The site on the ribosomal protein eL8/eL30/eS12/Gadd45 domain-containing protein from a Latescibacteria bacterium posed a problem of mixed chemistry. Leucine, valine and proline offered nonpolar surface, but lay among charged side chains and backbone groups that are costly to bury without a partner.

Target sequence: MGKVEEYLGLAAKAGKVAAGRTAVEKALWRGRGYLVLLTRECGRDVQRRFRGLAERFGVPVAPVDGDLGRAIGMPGKVVAVLTDPNLARQVLLNIDKDRLERAIPLATPD

Starting nanobody, numbered sequentially along its chain: QVQLQESGGGLVQAGGSLRLSCAASGRTSSLTAMGWFRQAPGKEREFVATIILRIGLTYYTDSVKGRFTISRDNAKNTVYLQMNSLKPDDTAVYYCAATTLASIELKEEIDYNYWGQGTQVTVSS

Backbone model:
């Protein structure tokens, strides 16, 4: 399990994750959202809705390649929001590290 | 609906420092990030640094890491670029940029929908 999933599990244990469409909407409208997470499994309507809502409140959105629901202990959830800015920062940092590590080959191409 | 005003540019000797400021006004509550791009003569505008306003996470292009620091004052809707150890290669017009995009990949010109007029930074050798 990668660092992203570890921080998500920690956030869930600390009560700093709102998951599912209704809970995420409530958190954003109440000003509690810091990072919205969407899975590849969510449909285009869910993507458009939550990207639009996040943009309304200036909240970044990050894709999750793994099983978001499993990582937070809520199977089947395809959308979540982190409600703690420090945990949001750590999750986003590790999403970036994972992308950089995948993009840099072990041998330099010529 | 968002206006950006840069300040702090000027002429400085190599090794010196400058601090750029960018104040955002208008409908700023939906801004997700603010940052800086620069354009040297004869070159395309390039990414320098950005900060995700709500969580304070910063990104830098490699050539400025360790020398430049982006910071924010969300109460003033202002970001700063502290530029230390300046080199002649840092000479450029520096543009403040802002976006409402919820993406985390905010290092390209196309990612930003608001732009300032630019401020000249000249580093003499």
């Amino acid at each position: 399990m990668g660092k992203v999933e570890e921080y998500l599990g920690l956030a869930a244990k600390a009560g700093k994750v709102a998951a599912g469409r209704t809970a995420v909407e409530k958190a954003l409208w109440r000003g509690r959202g810091y990072l919205v997470l969407l899975t590849r499994e969510c449909g285009r309507d869910v993507q458009r809705r939550f990207r639009g809502l996040a943009e309304r409140f200036g909240v970044p959105v990050a894709p999750v390649d793994g099983d978001l629901g499993r990582a937070i202990g809520m199977p089947g959830k395809v959308v979540a929001v982190l409600t703690d800015p420090n945990l949001a920062r750590q999750v986003l940092l590790n999403i970036d590290k994972d992308r950089l590590e995948r993009a840099i080959p072990l041998a330099t191409p010529d | 609906q968002v206006q950006l005003q840069e300040s702090g540019g000027g002429l400085v000797q190599a090794g010196g420092s400058l601090r750029l400021s960018c104040a955002a006004s208008g409908r700023t509550s939906s801004l997700t990030a603010m940052g800086w791009f620069r354009q040297a003569p004869g070159k395309e505008r390039e990414f320098v640094a950005t900060i995700i306003l709500r969580i304070g996470l910063t990104y830098y292009t490699d050539s400025v890491k360790g020398r430049f620091t982006i910071s924010r004052d969300n109460a003033k809707n202002t970001v700063y670029l502290q530029m230390n150890s300046l080199k002649p290669d840092d000479t450029a017009v520096y543009y403040c940029a802002a976006t409402t995009l919820a993406s985390i990949e905010l290092k390209e010109e196309i990612d930003y929908n608001y732009w300032g007029q630019g401020t000249q930074v000249t580093v003499s050798s």

All structures and binding changes were computed, and none was measured in the laboratory. Each step made one or two swaps in the incumbent, the best nanobody so far, which stayed in place unless a replacement is noted. Residues are the nanobody's unless assigned to the target.

## Step 1: S29K and I104L

This variant's affinity was estimated to be lower than the incumbent's. In CDR1, K29 only grazed the target, as serine had. In CDR3, L104 kept isoleucine's contacts with target A62 and L92 and added target R99, while A102 traded its backbone hydrogen bond with target V61 for one with target R51. Neither swap could be blamed alone.

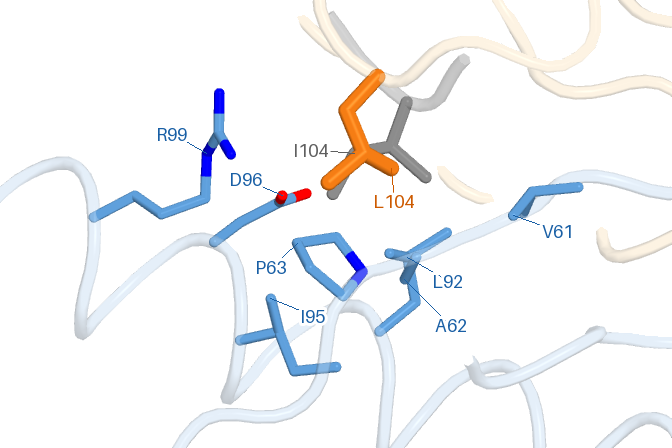
I104L near target A62, L92 and R99, with the old side chain gray, the new one orange and target residues blue. Only one of the repeated predictions is pictured each time, with dashes for its possible hydrogen bonds; a bond that most other predictions lack is treated as absent in the text.

## Step 2: A102Y

Carrying A102Y, the modelled complex appeared far less stable. Alanine had nestled against target E55 and V61, hydrogen bonding to both through its backbone. Tyrosine gave no reliable placement, suggesting that so close an approach left no room for a ring.

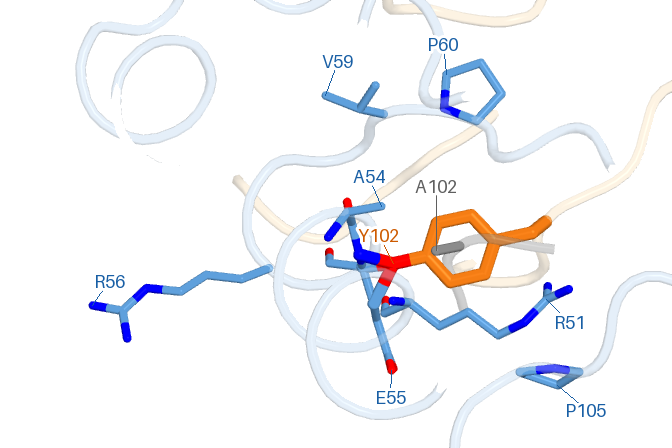
A102Y beside target R51, A54 and E55.

## Step 3: I52L

With I52L applied, predicted binding was maintained, and the swap was not kept. Isoleucine in CDR2 had rested on target P60, whereas leucine merely brushed target L92. Contact with target R89 passed from L57 to I55. This position seemed to tolerate either isomer.

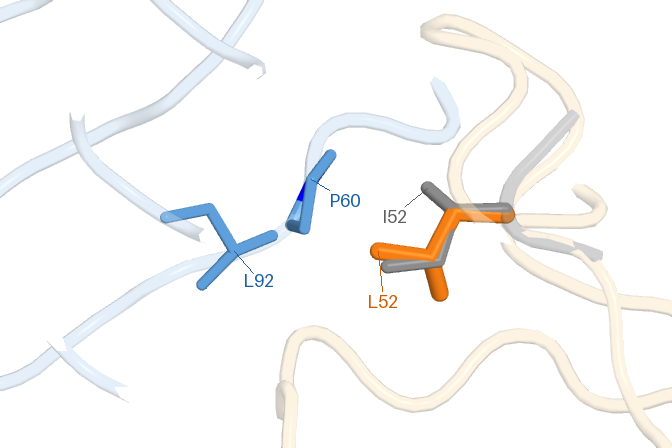
I52L with target P60 and L92.

## Step 4: R54Y and L101F

The estimated affinity fell far below the incumbent's, and the variant could not be placed with confidence. R54 had hydrogen bonded to the backbone of target G31 and G33 while lying against target Y34 and V59; L101 had scarcely reached target E55. Losing arginine's several hydrogen-bond donors was the likelier cause, though it was not isolated.

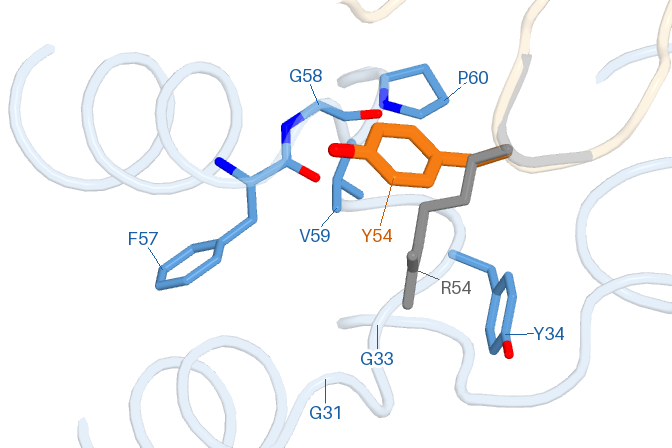
R54Y, overlaid on the earlier pose, near target G31, G33 and Y34.

## Step 5: R54N and Y59L

The computed complex appeared much less stable with this pair. The shorter N54 touched target Y34 and bonded to its backbone, but lost arginine's other partners. L59, lacking a hydroxyl, gave up tyrosine's hydrogen bond to target D96 and held no lasting contact. Extra packing by I55 and A102 evidently did not compensate.

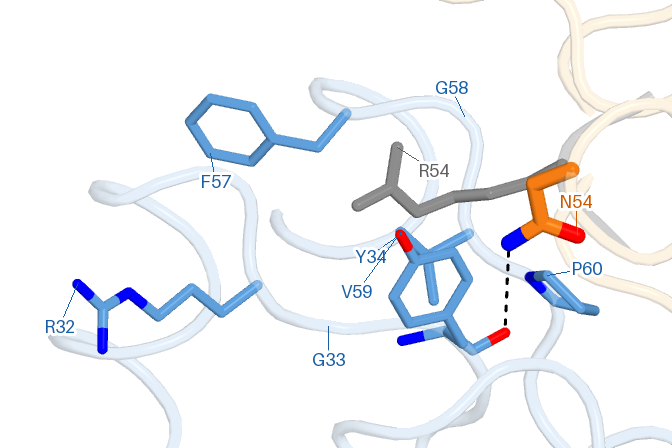
R54N near target G33, Y34 and V59.

## Step 6: A102L

With A102L, predicted binding was sharply reduced. Like tyrosine, leucine left no credible arrangement in place of alanine's fit against target E55 and V61. An aromatic and an aliphatic replacement thus behaved alike, pointing to size as the obstacle.

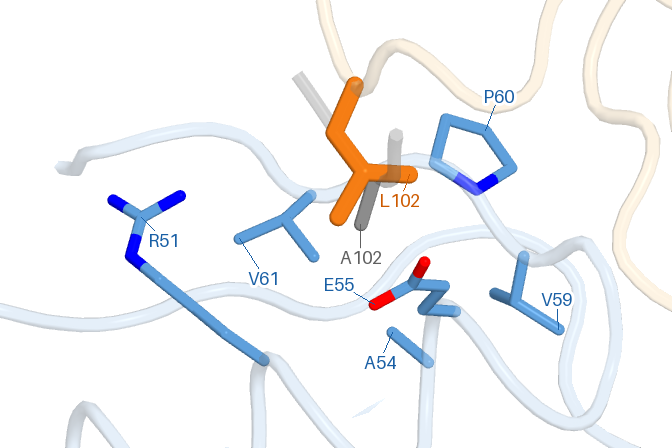
A102L among target A54, E55 and V61.

## Step 7: S29F

The S29F variant's affinity was estimated to be higher, and it became the incumbent. Phenylalanine, like serine, only skimmed target R56, F57 and G58, but nearby T32 gained contact with target P60. The ring may have helped indirectly by settling CDR1.

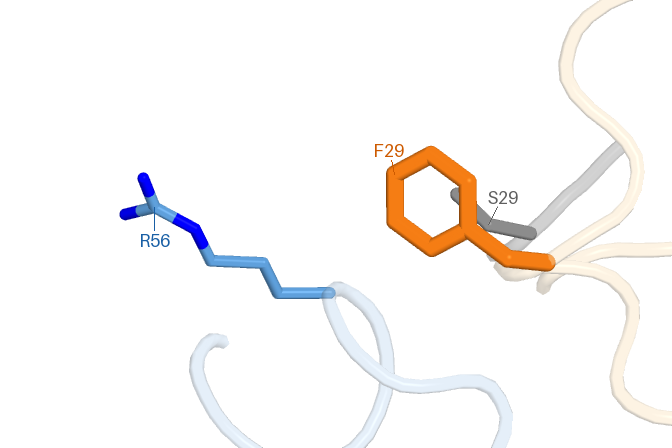
S29F near target R56.

## Step 8: S30Y

Carrying S30Y, the predicted complex appeared far less stable. Serine had lightly touched the target from E55 to G58. Tyrosine leaned on target R56, but T32 lost target P60, so the added bulk may have displaced the loop.

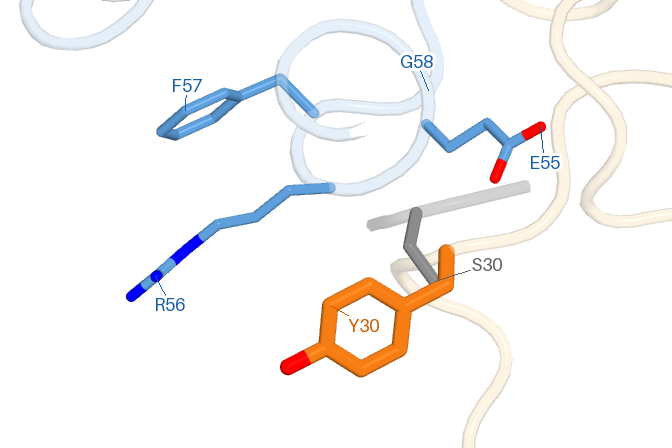
S30Y beside target E55, R56, F57 and G58.

## Step 9: F29T and T100G

With these swaps, binding was expected to weaken. T29 remained marginal to the interface, and G100 in CDR3 grazed target E55 as threonine had. T32 again lost target P60, consistent with support from the phenylalanine ring, although glycine could also have loosened CDR3.

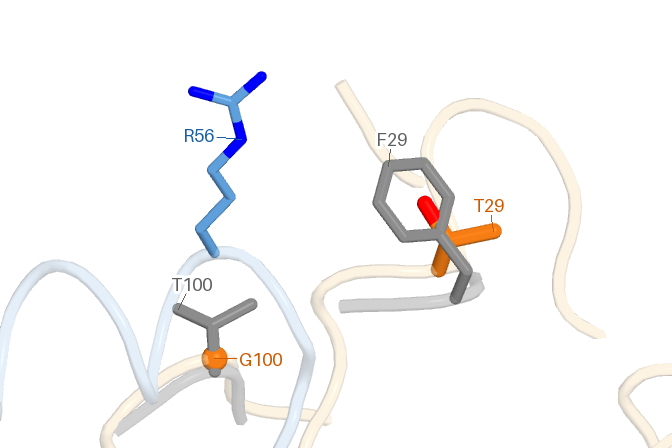
F29T and T100G, shown with target R56.

## Step 10: I55A and S103W

Affinity was estimated to be far lower, and no dependable pose emerged. I55 had lain against target Y34, A88 and L92, with a backbone hydrogen bond to target R89; S103 had just reached target V61. Alanine may have left a hydrophobic gap, tryptophan may have crowded the interface, or both.

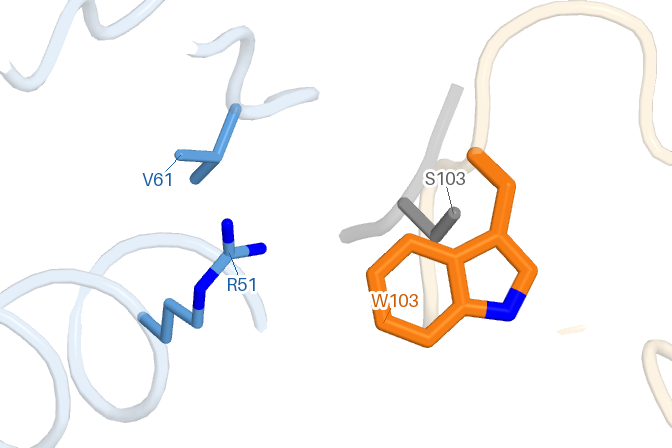
S103W, overlaid on the earlier pose, near target R51 and V61.

## Step 11: Y59F and I104L

The modelled complex appeared less stable than the incumbent's. F59 kept the ring but lost steady contact with target D96, suggesting that the hydroxyl had secured it. L104 retained target A62 and L92 but not target R99. Packing also lapsed between L57 and target R89, and between E105 and target R99. The two swaps' contributions remained unresolved.

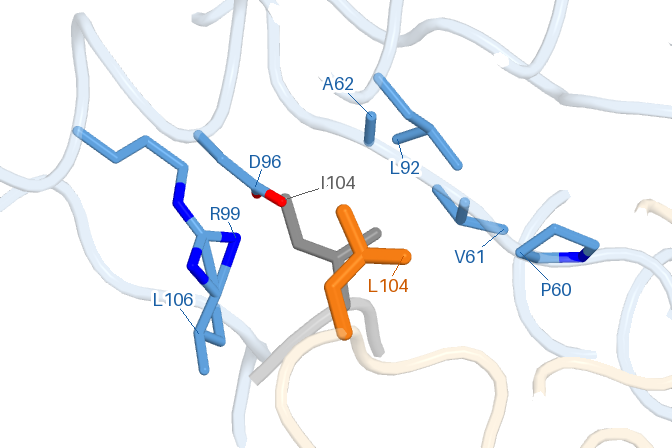
I104L near target A62, L92, D96 and R99.

## Step 12: G56P

With G56P applied, predicted binding was reduced. Both residues lay only at the fringe of target R89, but I55 lost contact with target Y34, and E105 stopped resting against target R99. Proline's constrained backbone may have distorted a CDR2 turn suited to glycine.

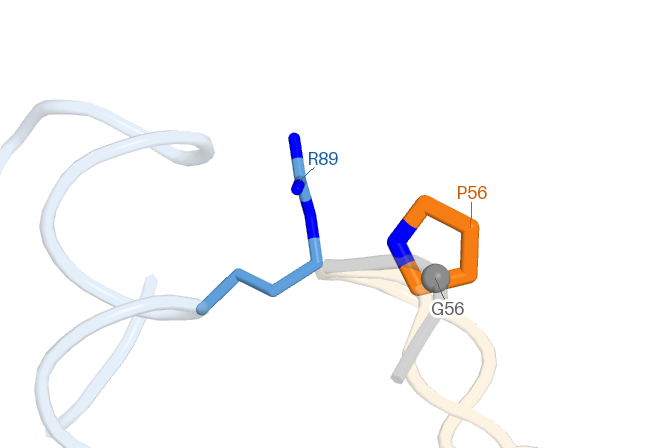
G56P beside target R89.

## Step 13: I104T

Estimated affinity rose with I104T, which was carried forward. Isoleucine had touched target A62, L92 and R99, while threonine kept only L92, so the contacts did not explain the gain. A smaller, polar side chain that preserved isoleucine's β-branching may have suited this partly charged edge.

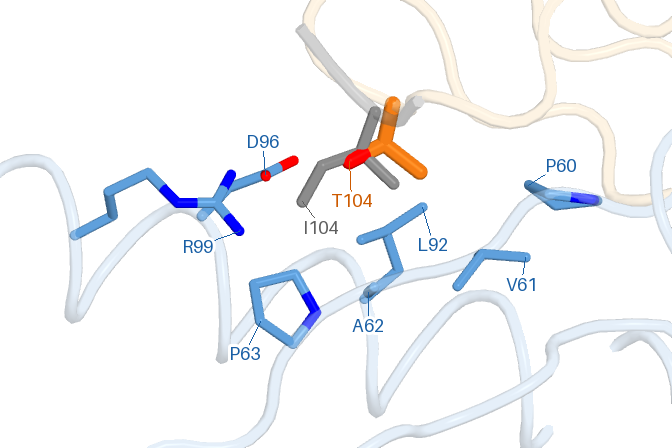
I104T near target A62, L92 and R99.

## Step 14: G56S and T100V

Carrying this pair, the computed complex appeared less stable. S56 and V100 stayed peripheral to target R89 and E55, respectively, yet T32 lost target P60 and I55 no longer lay against target R89. Glycine's backbone freedom or threonine's hydroxyl may have helped shape the loops.

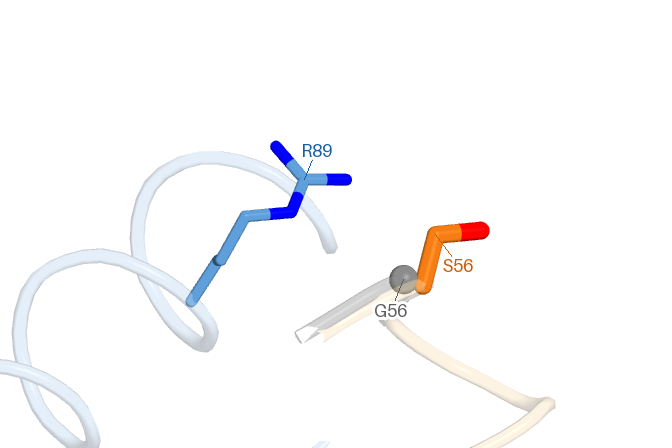
G56S beside target R89.

## Step 15: T100L

With T100L alone, binding was predicted to weaken. Leucine hardly met target E55, like threonine before it, and I55 again lost its packing against target R89. Every variant lacking T100 had fared worse, hinting at a structural role that direct contacts did not reveal.

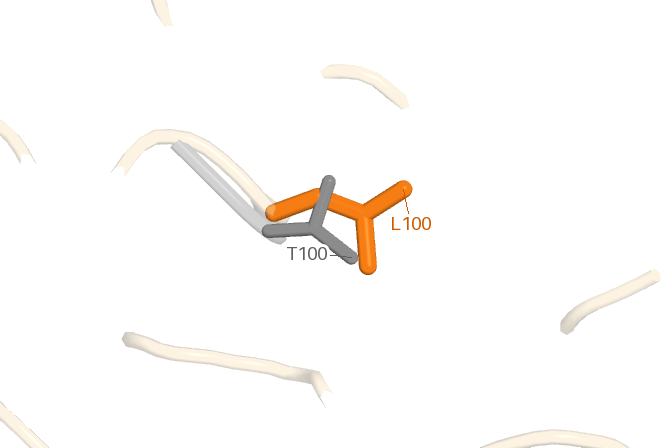
T100L, with no target residue close enough to be drawn.

## Step 16: L57V and L101K

This variant's affinity was estimated to exceed the incumbent's, and both swaps were kept. V57 preserved leucine's contacts with target R89, L92 and L93. K101 only grazed target E55, though its positive charge may have complemented that acid. A102 gained contact with target R51 and A54, exchanging its backbone bond to target V61 for one to R51. Packing lapsed between I55 and target R89, and between E105 and target R99. Neither swap could be credited separately.

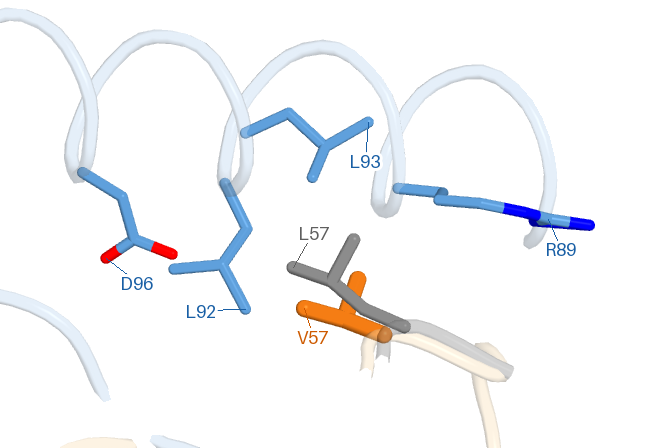
L57V against target R89, L92 and L93, with D96 nearby.

## The resulting design

The best design combined S29F, L57V, L101K and I104T. Its interface was confidently modelled, and its predicted binding was far better than that of the start.

Final sequence: QVQLQESGGGLVQAGGSLRLSCAASGRTFSLTAMGWFRQAPGKEREFVATIILRIGVTYYTDSVKGRFTISRDNAKNTVYLQMNSLKPDDTAVYYCAATTKASTELKEEIDYNYWGQGTQVTVSS

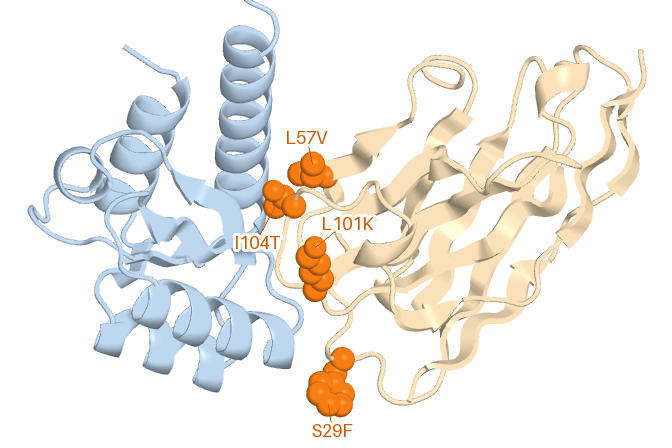
The final complex, with the target pale blue, the nanobody pale orange and the changed side chains as orange spheres.

The predictions favored an interface carried by CDR2 and CDR3. Aliphatic side chains at 52, 55 and 57 covered the target's nonpolar surface around P60, Y34, A88, L92 and L93. Around them, R54 bonded to the backbone of target G31 and G33, Y59 bonded to target D96, and E105 formed a salt bridge with target R99, although none of these three was tested alone. Position 102 called for a side chain as small as alanine, and 104 preferred threonine to isoleucine. In CDR1, phenylalanine at 29 was favored and accompanied T32's contact with target P60.

The predictions argued against bulk at 30 or 102, against replacing G56 or T100 and, less directly, against removing the hydrogen-bonding groups at 54 and 59. Framework R72 remained close to the like-charged target R89, a possible repulsion that no step examined.